The binder in this study covers a largely helical surface of a DUF38 domain-containing protein from Caenorhabditis bovis, where hydrophobic side chains lie among charged and polar ones. None of these binders has been made or tested, so every structure and binding effect is a prediction.

The target sequence: MCFRVIHIFECSTVFNQVNDHLDTVLGFTDILREVYSYEELRIPIEMLETAEEFLDSCLDETNRYIFFMKLLNAERLVYGVEKIYHDTYEIEEPVFI

The starting minibinder, 94 residues long: MSEKEAAEELSDYVDKLVEAFEEGDDDKVKEAFDELLEAGSDLGLSRQEIYNIVLRRMIESSGMITDPEILDALYDVPEDRIDKFFDVLEEELQ

A model of the two together, with the target as the first chain:
Amino acid sequence: MCFRVIHIFECSTVFNQVNDHLDTVLGFTDILREVYSYEELRIPIEMLETAEEFLDSCLDETNRYIFFMKLLNAERLVYGVEKIYHDTYEIEEPVFI
Amino acid sequence: MSEKEAAEELSDYVDKLVEAFEEGDDDKVKEAFDELLEAGSDLGLSRQEIYNIVLRRMIESSGMITDPEILDALYDVPEDRIDKFFDVLEEELQ
């Protein structure tokens, strides 16, 4: 069996998609911060900060398995915030498929 | 069985997989991943439940999140979009 699951082009594409998703959800945070305090939004804001840390650590990661695990952790955090914003704060579901 | 109990039962298998990831050894990843999926299936876990155990270990071992409220929010994330990496990996391993 061929074990070439992940290569650089696919990793870069996913990295860009996760960054775009994060930017979209950060935009929702900016909207909500006009109404809600940091303390009210602490959990989603810290989740997004953690996602940023995972994505930043990808920039010099050469191990493709660790690279993808960091991307999956980041996307899981961003999607978690998207759900919180949609379910609790009535933000519309993002266009991201 | 609770997810915590499942994670404890699978702890050695997850450790082997994480070590294989860190070495970047494709053959060791395949072996560890297949063994983990088989052990989890024997415990009655779905593939998605097994993936969650691995992802939680990776997040918790990173030291980036210690607040239980944040961990709870993270663990409620729907799996069907995030599992694509593992689906591709499984298909190529089989």

At the outset, binder helices 1 and 2 meet target N63, R64 and Y65. Helices 3 and 5 converge on target M69 and L72, while helix 4 and its flanking loops reach target R42, I43 and M47. All substitutions are in the binder, and each mutant is compared with the parent sequence, the best design up to that point.

What does V29Y/V54L/F85I do?

Result: The mutant comes out behind in the prediction. In the parent sequence, V29 rests against target Y65, V54 grazes target M69, and F85 lies on target F68 and L72. The mutant cannot be placed reliably, so its contacts offer no explanation.

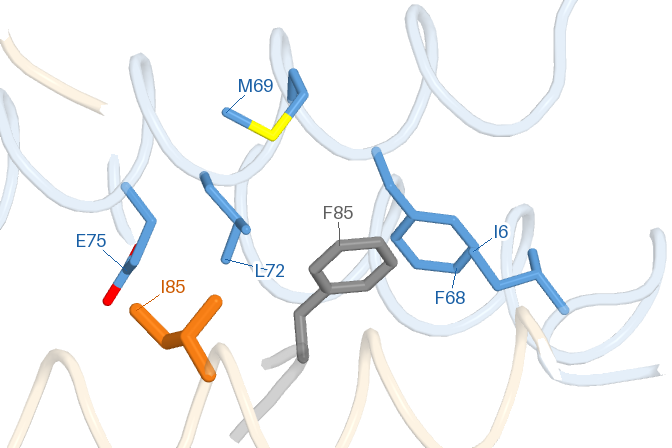
F85I laid onto the earlier pose near target F68, M69 and L72, with the old side chain gray, the new one orange and target residues blue. Here and below, any dashes link polar atoms that lie close in one sampled model; a bond that most other predictions lack is treated as absent in the text.

How does V29I/R81K fare?

Result: The modelled interface deteriorates. Both substitutions are chemically mild, affecting the side chains that meet target Y65 and Y79, respectively. Even so, the binder's position becomes uncertain, and neither can be singled out.

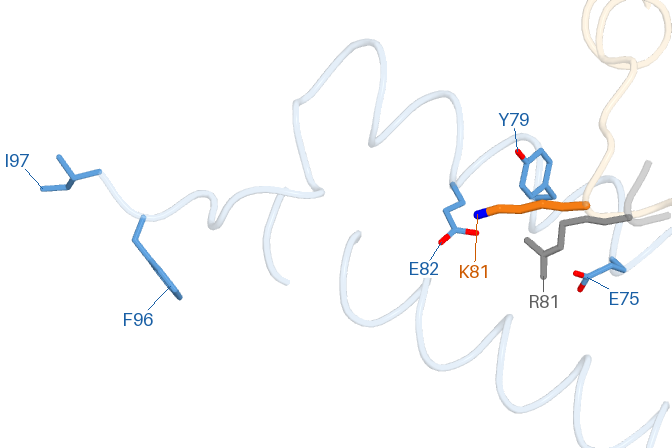
R81K with target E75, Y79 and E82.

What happens with F21Y/S62D/R81H?

Result: It falls behind in the prediction. Binder F21 contacted target Y65 and M69 and made a backbone hydrogen bond to target N63; tyrosine instead hydrogen-bonds to target E61 and touches I66. H81 still meets target Y79, while D62 loses serine's faint contact with target F54. The binder shifts, and its D26 lets go of target R64 and Y65.

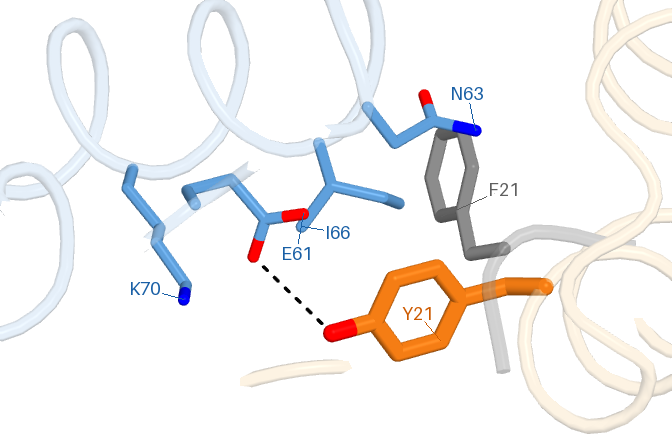
F21Y near target E61, N63 and I66, with the old binder laid onto the new pose.

Where does V29F/K30Y/E79K land?

Result: Behind the parent sequence in the prediction. Binder F29 extends valine's contact with target Y65 to N63 and I66, the new Y30 also reaches Y65, and position 79 loses a slight touch on target R76. The binder moves, however, and its F21 leaves target N63, Y65 and M69. The new aromatic contacts may come at the expense of existing ones.

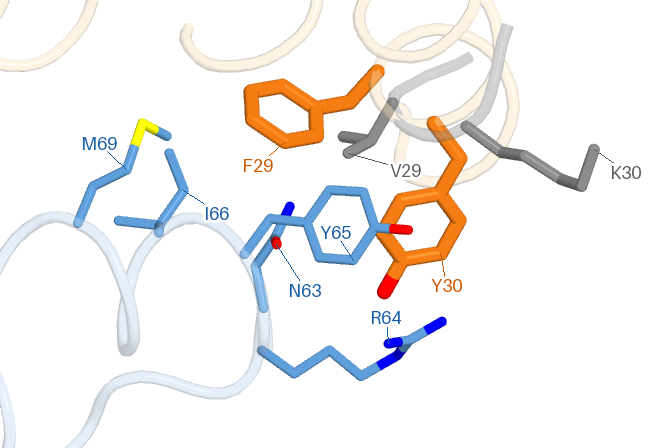
V29F and K30Y near target N63, Y65 and I66, with the old binder laid onto the new pose.

What is the effect of F21M/N52S/D76E?

Result: The prediction is about level, and the parent sequence stays. Binder M21 keeps the links to target N63 and Y65 but misses M69. The shorter S52 loses a hydrogen bond to target R76, and position 76 remains without a lasting contact. Methionine, being hydrophobic, seems able to do much of phenylalanine's job.

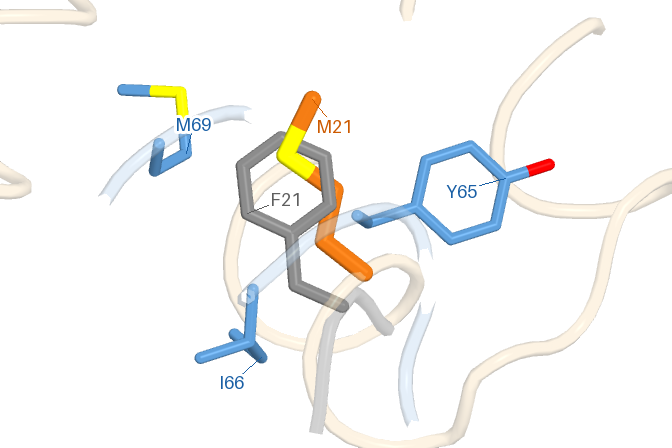
F21M with target Y65, I66 and M69.

How does the model treat D26I/R81W/L93F?

Result: The modelled interface deteriorates. Isoleucine cannot make binder D26's salt bridge to target R64 or its hydrogen bond to Y65, and only skims that ring. Position 81 trades target Y79 for E75, and F93 newly reaches target Y65. The lost polar bonds are a plausible cost, though not an isolated one.

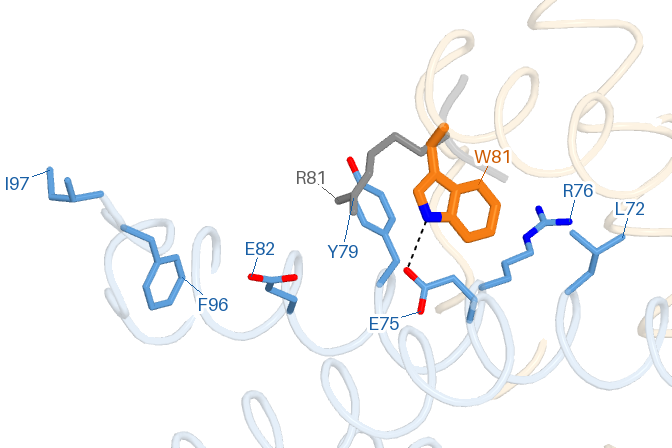
R81W with target E75, R76 and Y79.

What comes of I59P/D76Y?

Result: This mutant comes out far behind in the prediction. Binder I59 lay against target N73, while D76 had no steady partner, and the mutant has no trustworthy placement. Proline lacks a backbone NH and may disrupt helix 3, although the tyrosine could contribute.

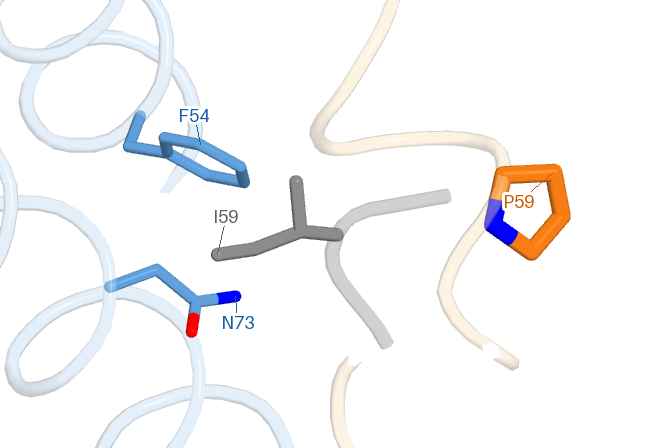
I59P laid onto the earlier pose beside target F54 and N73.

What about F21L/M64R/V88L?

Result: The prediction puts it behind. It alters binder F21, beside target Y65 and M69, and binder M64, beside target E53 and F54; V88 had no regular contact. Arginine could in principle pair with E53, but the modelled complex is too uncertain to tell.

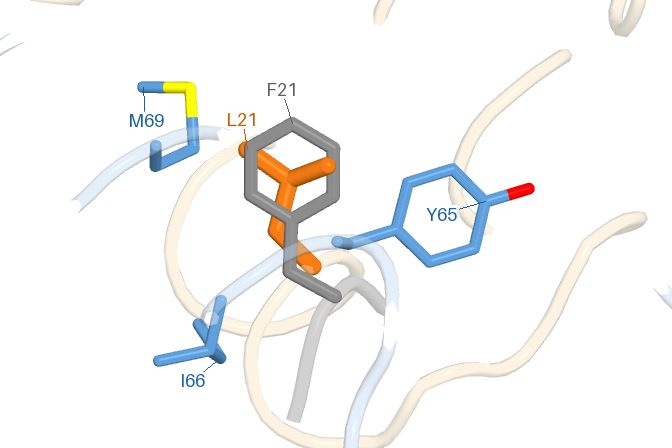
F21L with target Y65, I66 and M69.

How does V29W/R56T/A73R compare?

Result: It comes out ahead in the prediction and becomes the parent sequence. Binder R56 sat close to target R76, positive against positive; threonine replaces that likely repulsion with a hydrogen bond. Binder R73 keeps alanine's contact with target M47 and stretches to I84. W29 loses steady contact with target Y65.

The binder shifts, gaining a backbone hydrogen bond between its L55 and target N73 but losing the salt bridge from its D26 to target R64. Relieving the charge clash is an appealing explanation, though the three substitutions share the credit.

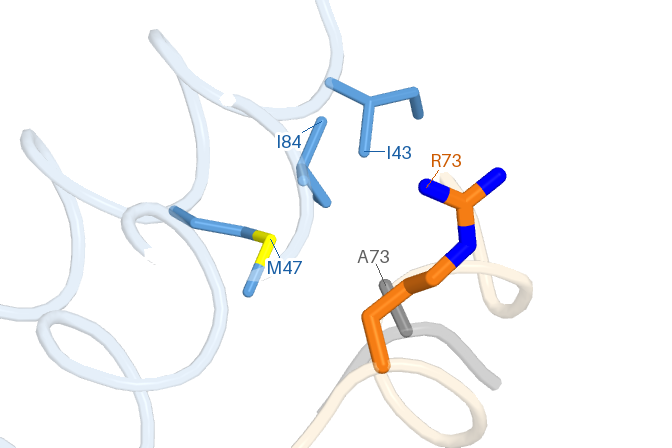
A73R with target I43, M47 and I84.

What does R73E/E90M/L93V change?

Result: The modelled interface deteriorates. Binder E73 gives up target M47 and I84 and only brushes G80. Position 90 has no steady contact either way, and position 93 swaps a marginal touch on target Y65 for one on R64. Arginine's long hydrocarbon stem may suit the M47 patch better than glutamate does.

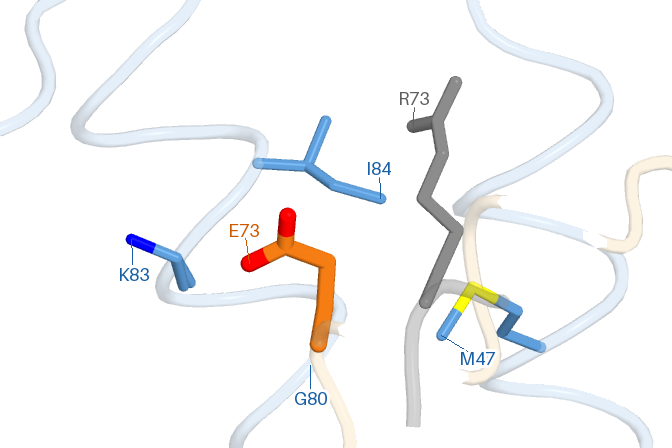
R73E with target M47, G80 and I84.

How does M58F/M64K/D67Y turn out?

Result: The modelled interface improves, and all three substitutions are carried forward. Binder F58 spans target I66, M69 and K70, where methionine met only M69. K64 gives up target T50 but keeps F54 and forms a salt bridge with E53. Y67 exchanges a salt bridge to target R42 for packing along R42, I43 and E46. Binder D26 also regains its bonds to target R64 and Y65. Broader packing and a matched charge probably help, in unknown proportions.

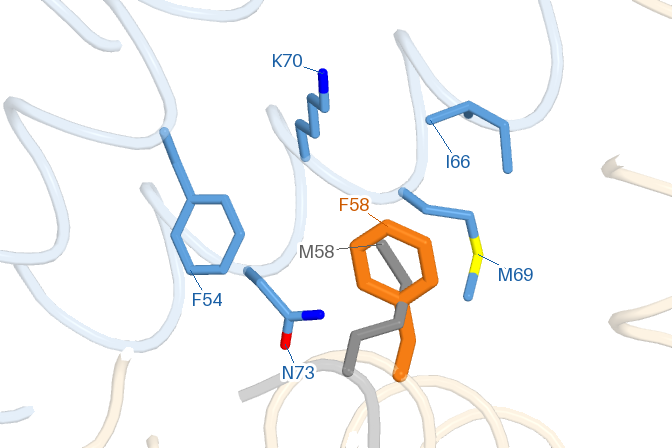
M58F with target I66, M69 and K70.

What follows from W29V/I50V?

Result: The mutant comes out ahead in the prediction and takes over as the parent sequence. Binder W29 had by now settled against target Y65, with a hydrogen bond; the restored valine keeps only the packing. Position 50 has no lasting contact before or after. Elsewhere, binder R81 gains target L72 and binder F85 gains target M69, while binder E69 loses its salt bridge to target R42. The local contacts do not explain the gain.

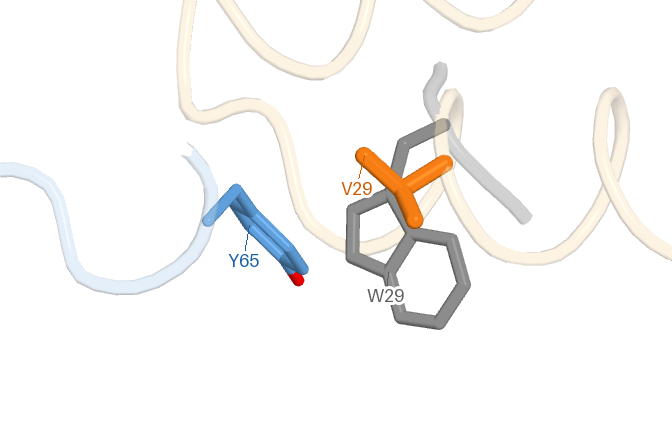
W29V beside target Y65.

Where does I59V/I82V/F85L stand?

Result: It trails in the prediction. Binder V59 keeps target F54 and N73 but no longer reaches L77, and V82 just grazes target L72. L85 leaves the phenylalanine's site on target F68 and M69 for V14, L72 and E75. As F85I also appeared in a losing mutant, the ring may matter here.

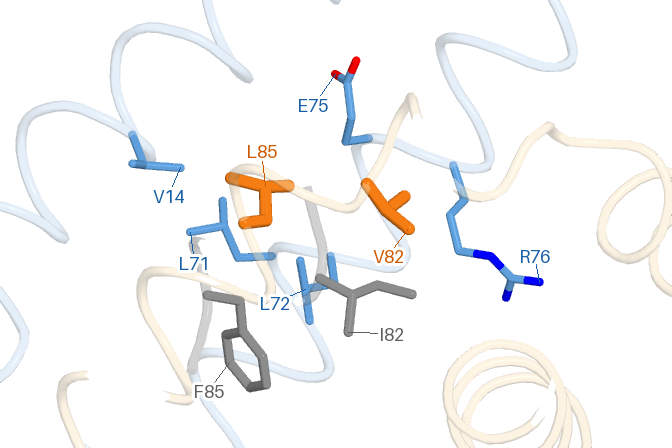
F85L and I82V near target V14, L72 and E75, with the old binder laid onto the new pose.

What does the model make of V29L/I70G/R81N?

Result: The modelled interface deteriorates sharply. In the parent sequence, V29 meets target Y65, I70 meets target M47, and R81 contacts target L72 while forming a salt bridge with E75. No dependable arrangement emerges for the mutant. Glycine removes a hydrophobic side chain and can loosen a helix, and asparagine removes the charge, so either could be costly.

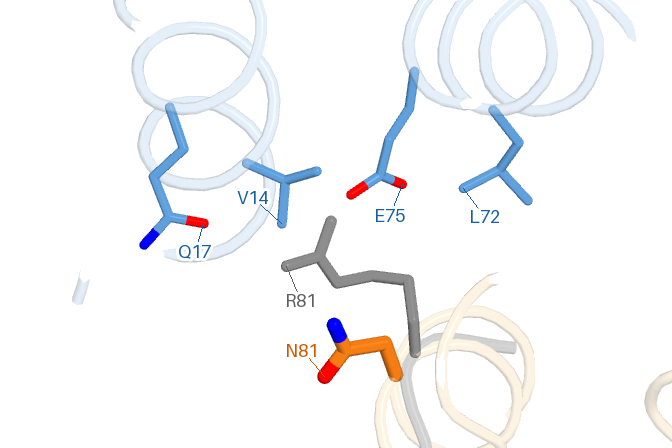
R81N laid onto the earlier pose near target L72 and E75.

How does I59V/K84L/E91M perform?

Result: It roughly ties in the prediction and is not adopted. Binder V59 again loses target L77, L84 firms up a faint contact with target E10, and M91 adds target H7 to F3. Either valine is tolerated at 59, or the gains along helix 5 offset it.

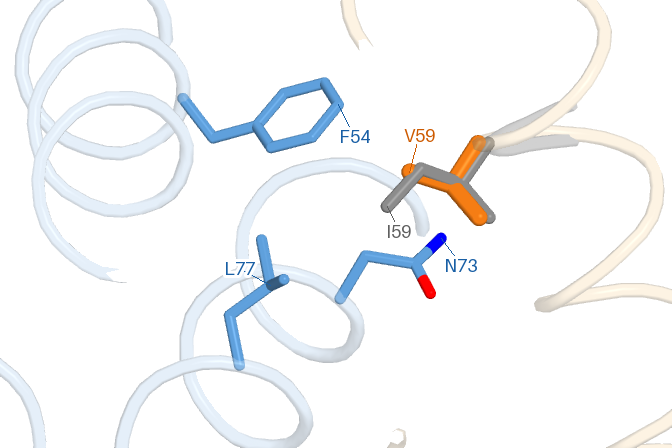
I59V with target F54, N73 and L77.

What happens with T66K/E91A/E92Q?

Result: The prediction hardly moves, leaving the parent sequence in place. Binder K66 lies more fully against target E46, and Q92 turns glancing contacts into a hydrogen bond with target H7 and packing on H7 and R64. A91 loses target F3, and binder F85 loses target M69. Gains and losses may simply cancel.

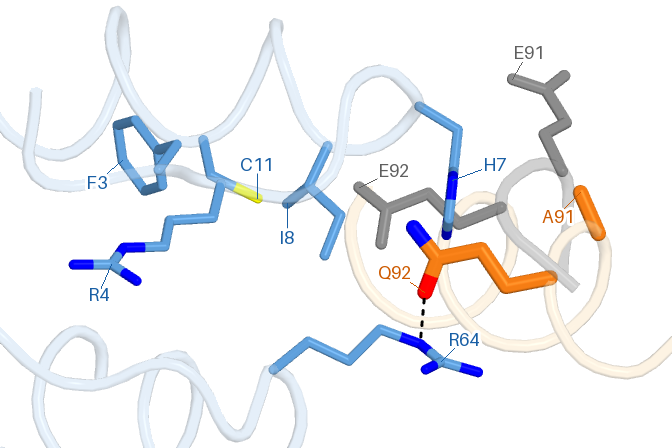
E92Q and E91A with target F3, H7 and R64.

What is the outcome for E3D/F21N/E22Q?

Result: It comes out far behind in the prediction. Binder positions 21 and 22 both lose their backbone hydrogen bonds to target N63, and N21 touches target I66 instead of Y65 and M69. Position 3 makes no steady contact in either form. A small polar side chain is probably a poor match for the hydrophobic site that F21 occupied.

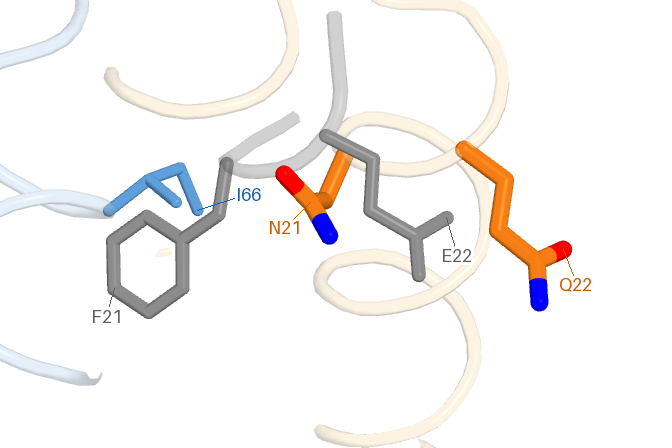
F21N and E22Q near target I66, with the old binder laid onto the new pose.

How does F58D/V88A/E91K fare?

Result: The modelled interface deteriorates badly. Binder F58 covered target I66, M69 and K70, V88 skimmed target F68 and nearby residues, and E91 met target F3. The mutant's placement is unreliable, but putting a charge where a ring lay against I66 and M69 is a likely liability.

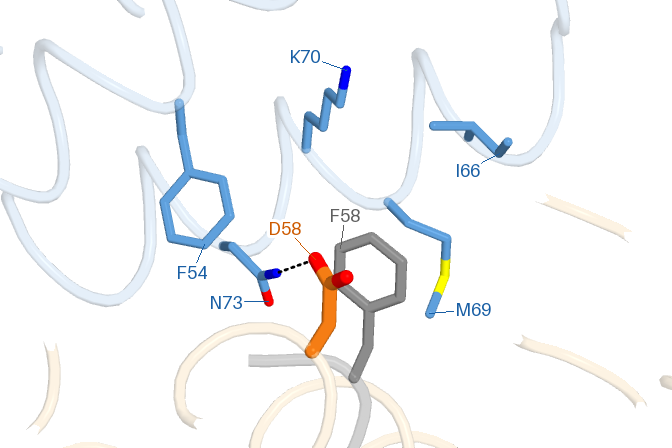
F58D with target I66, M69 and K70.

What does F21Y/V77A do?

Result: The prediction leaves it far behind. As before, binder Y21 hydrogen-bonds to target E61 and leaves Y65 and M69. A77 loses valine's hold on target L72 and R76, touching F96 instead. The binder shifts, breaking hydrogen bonds from its L55 and T56 to target N73 and R76. Both F21Y mutants move, suggesting that the hydroxyl draws helix 1 toward another partner.

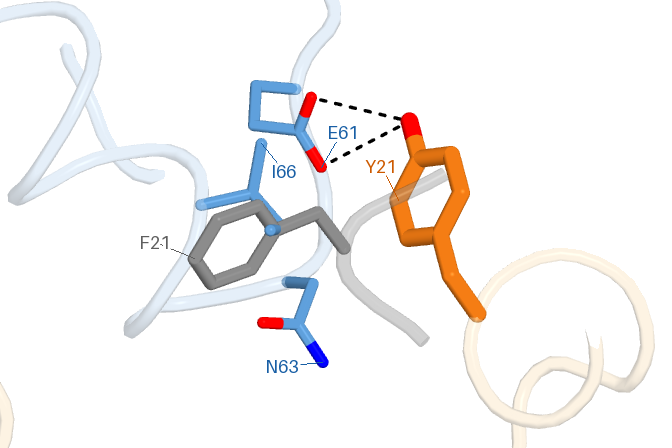
F21Y near target E61, N63 and I66, with the old binder laid onto the new pose.

The best design overall carries I50V/R56T/M58F/M64K/D67Y/A73R, with valine restored at 29. It comes out far ahead of the start in the prediction, and its interface is modelled with confidence.

The final sequence: MSEKEAAEELSDYVDKLVEAFEEGDDDKVKEAFDELLEAGSDLGLSRQEVYNIVLTRFIESSGKITYPEILDRLYDVPEDRIDKFFDVLEEELQ

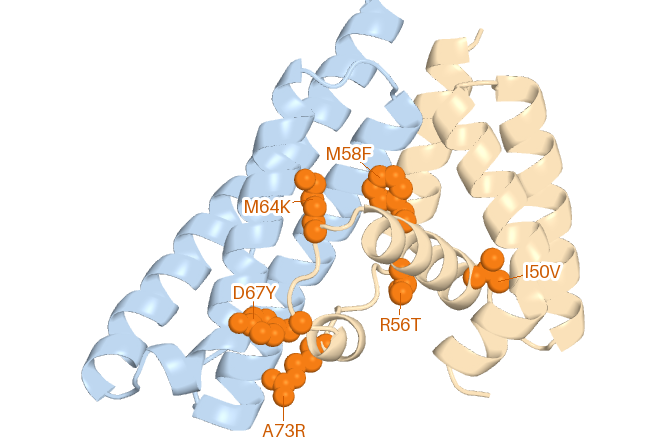
The whole final complex, with the target pale blue, the binder pale orange and side chains that differ from the start as orange spheres.

So what does this target want? Substitutions were never tested singly, but the predictions favor hydrophobic cover for target Y65, I66, F68, M69 and L72. The binder supplies it with phenylalanines at 21, 58 and 85, supported by V29, L55, V77 and L89. Binder I59 covers target F54 and L77, while binder Y67, I70 and the long R73 cover the stretch around target I43 and M47.

Around that packing, the predictions favor complementary polar groups: binder D26 against target R64 and Y65, K64 against target E53, R81 against target E75, and a neutral hydrogen-bonding T56 against target R76.

They disfavor a positive charge at binder position 56, acids at 58 or 73, tyrosine or asparagine at 21, proline at 59 and glycine at 70. Extra bulk at 29 brings no lasting predicted benefit, and new contacts seem to be worth little when they pull the binder off the ones it already has.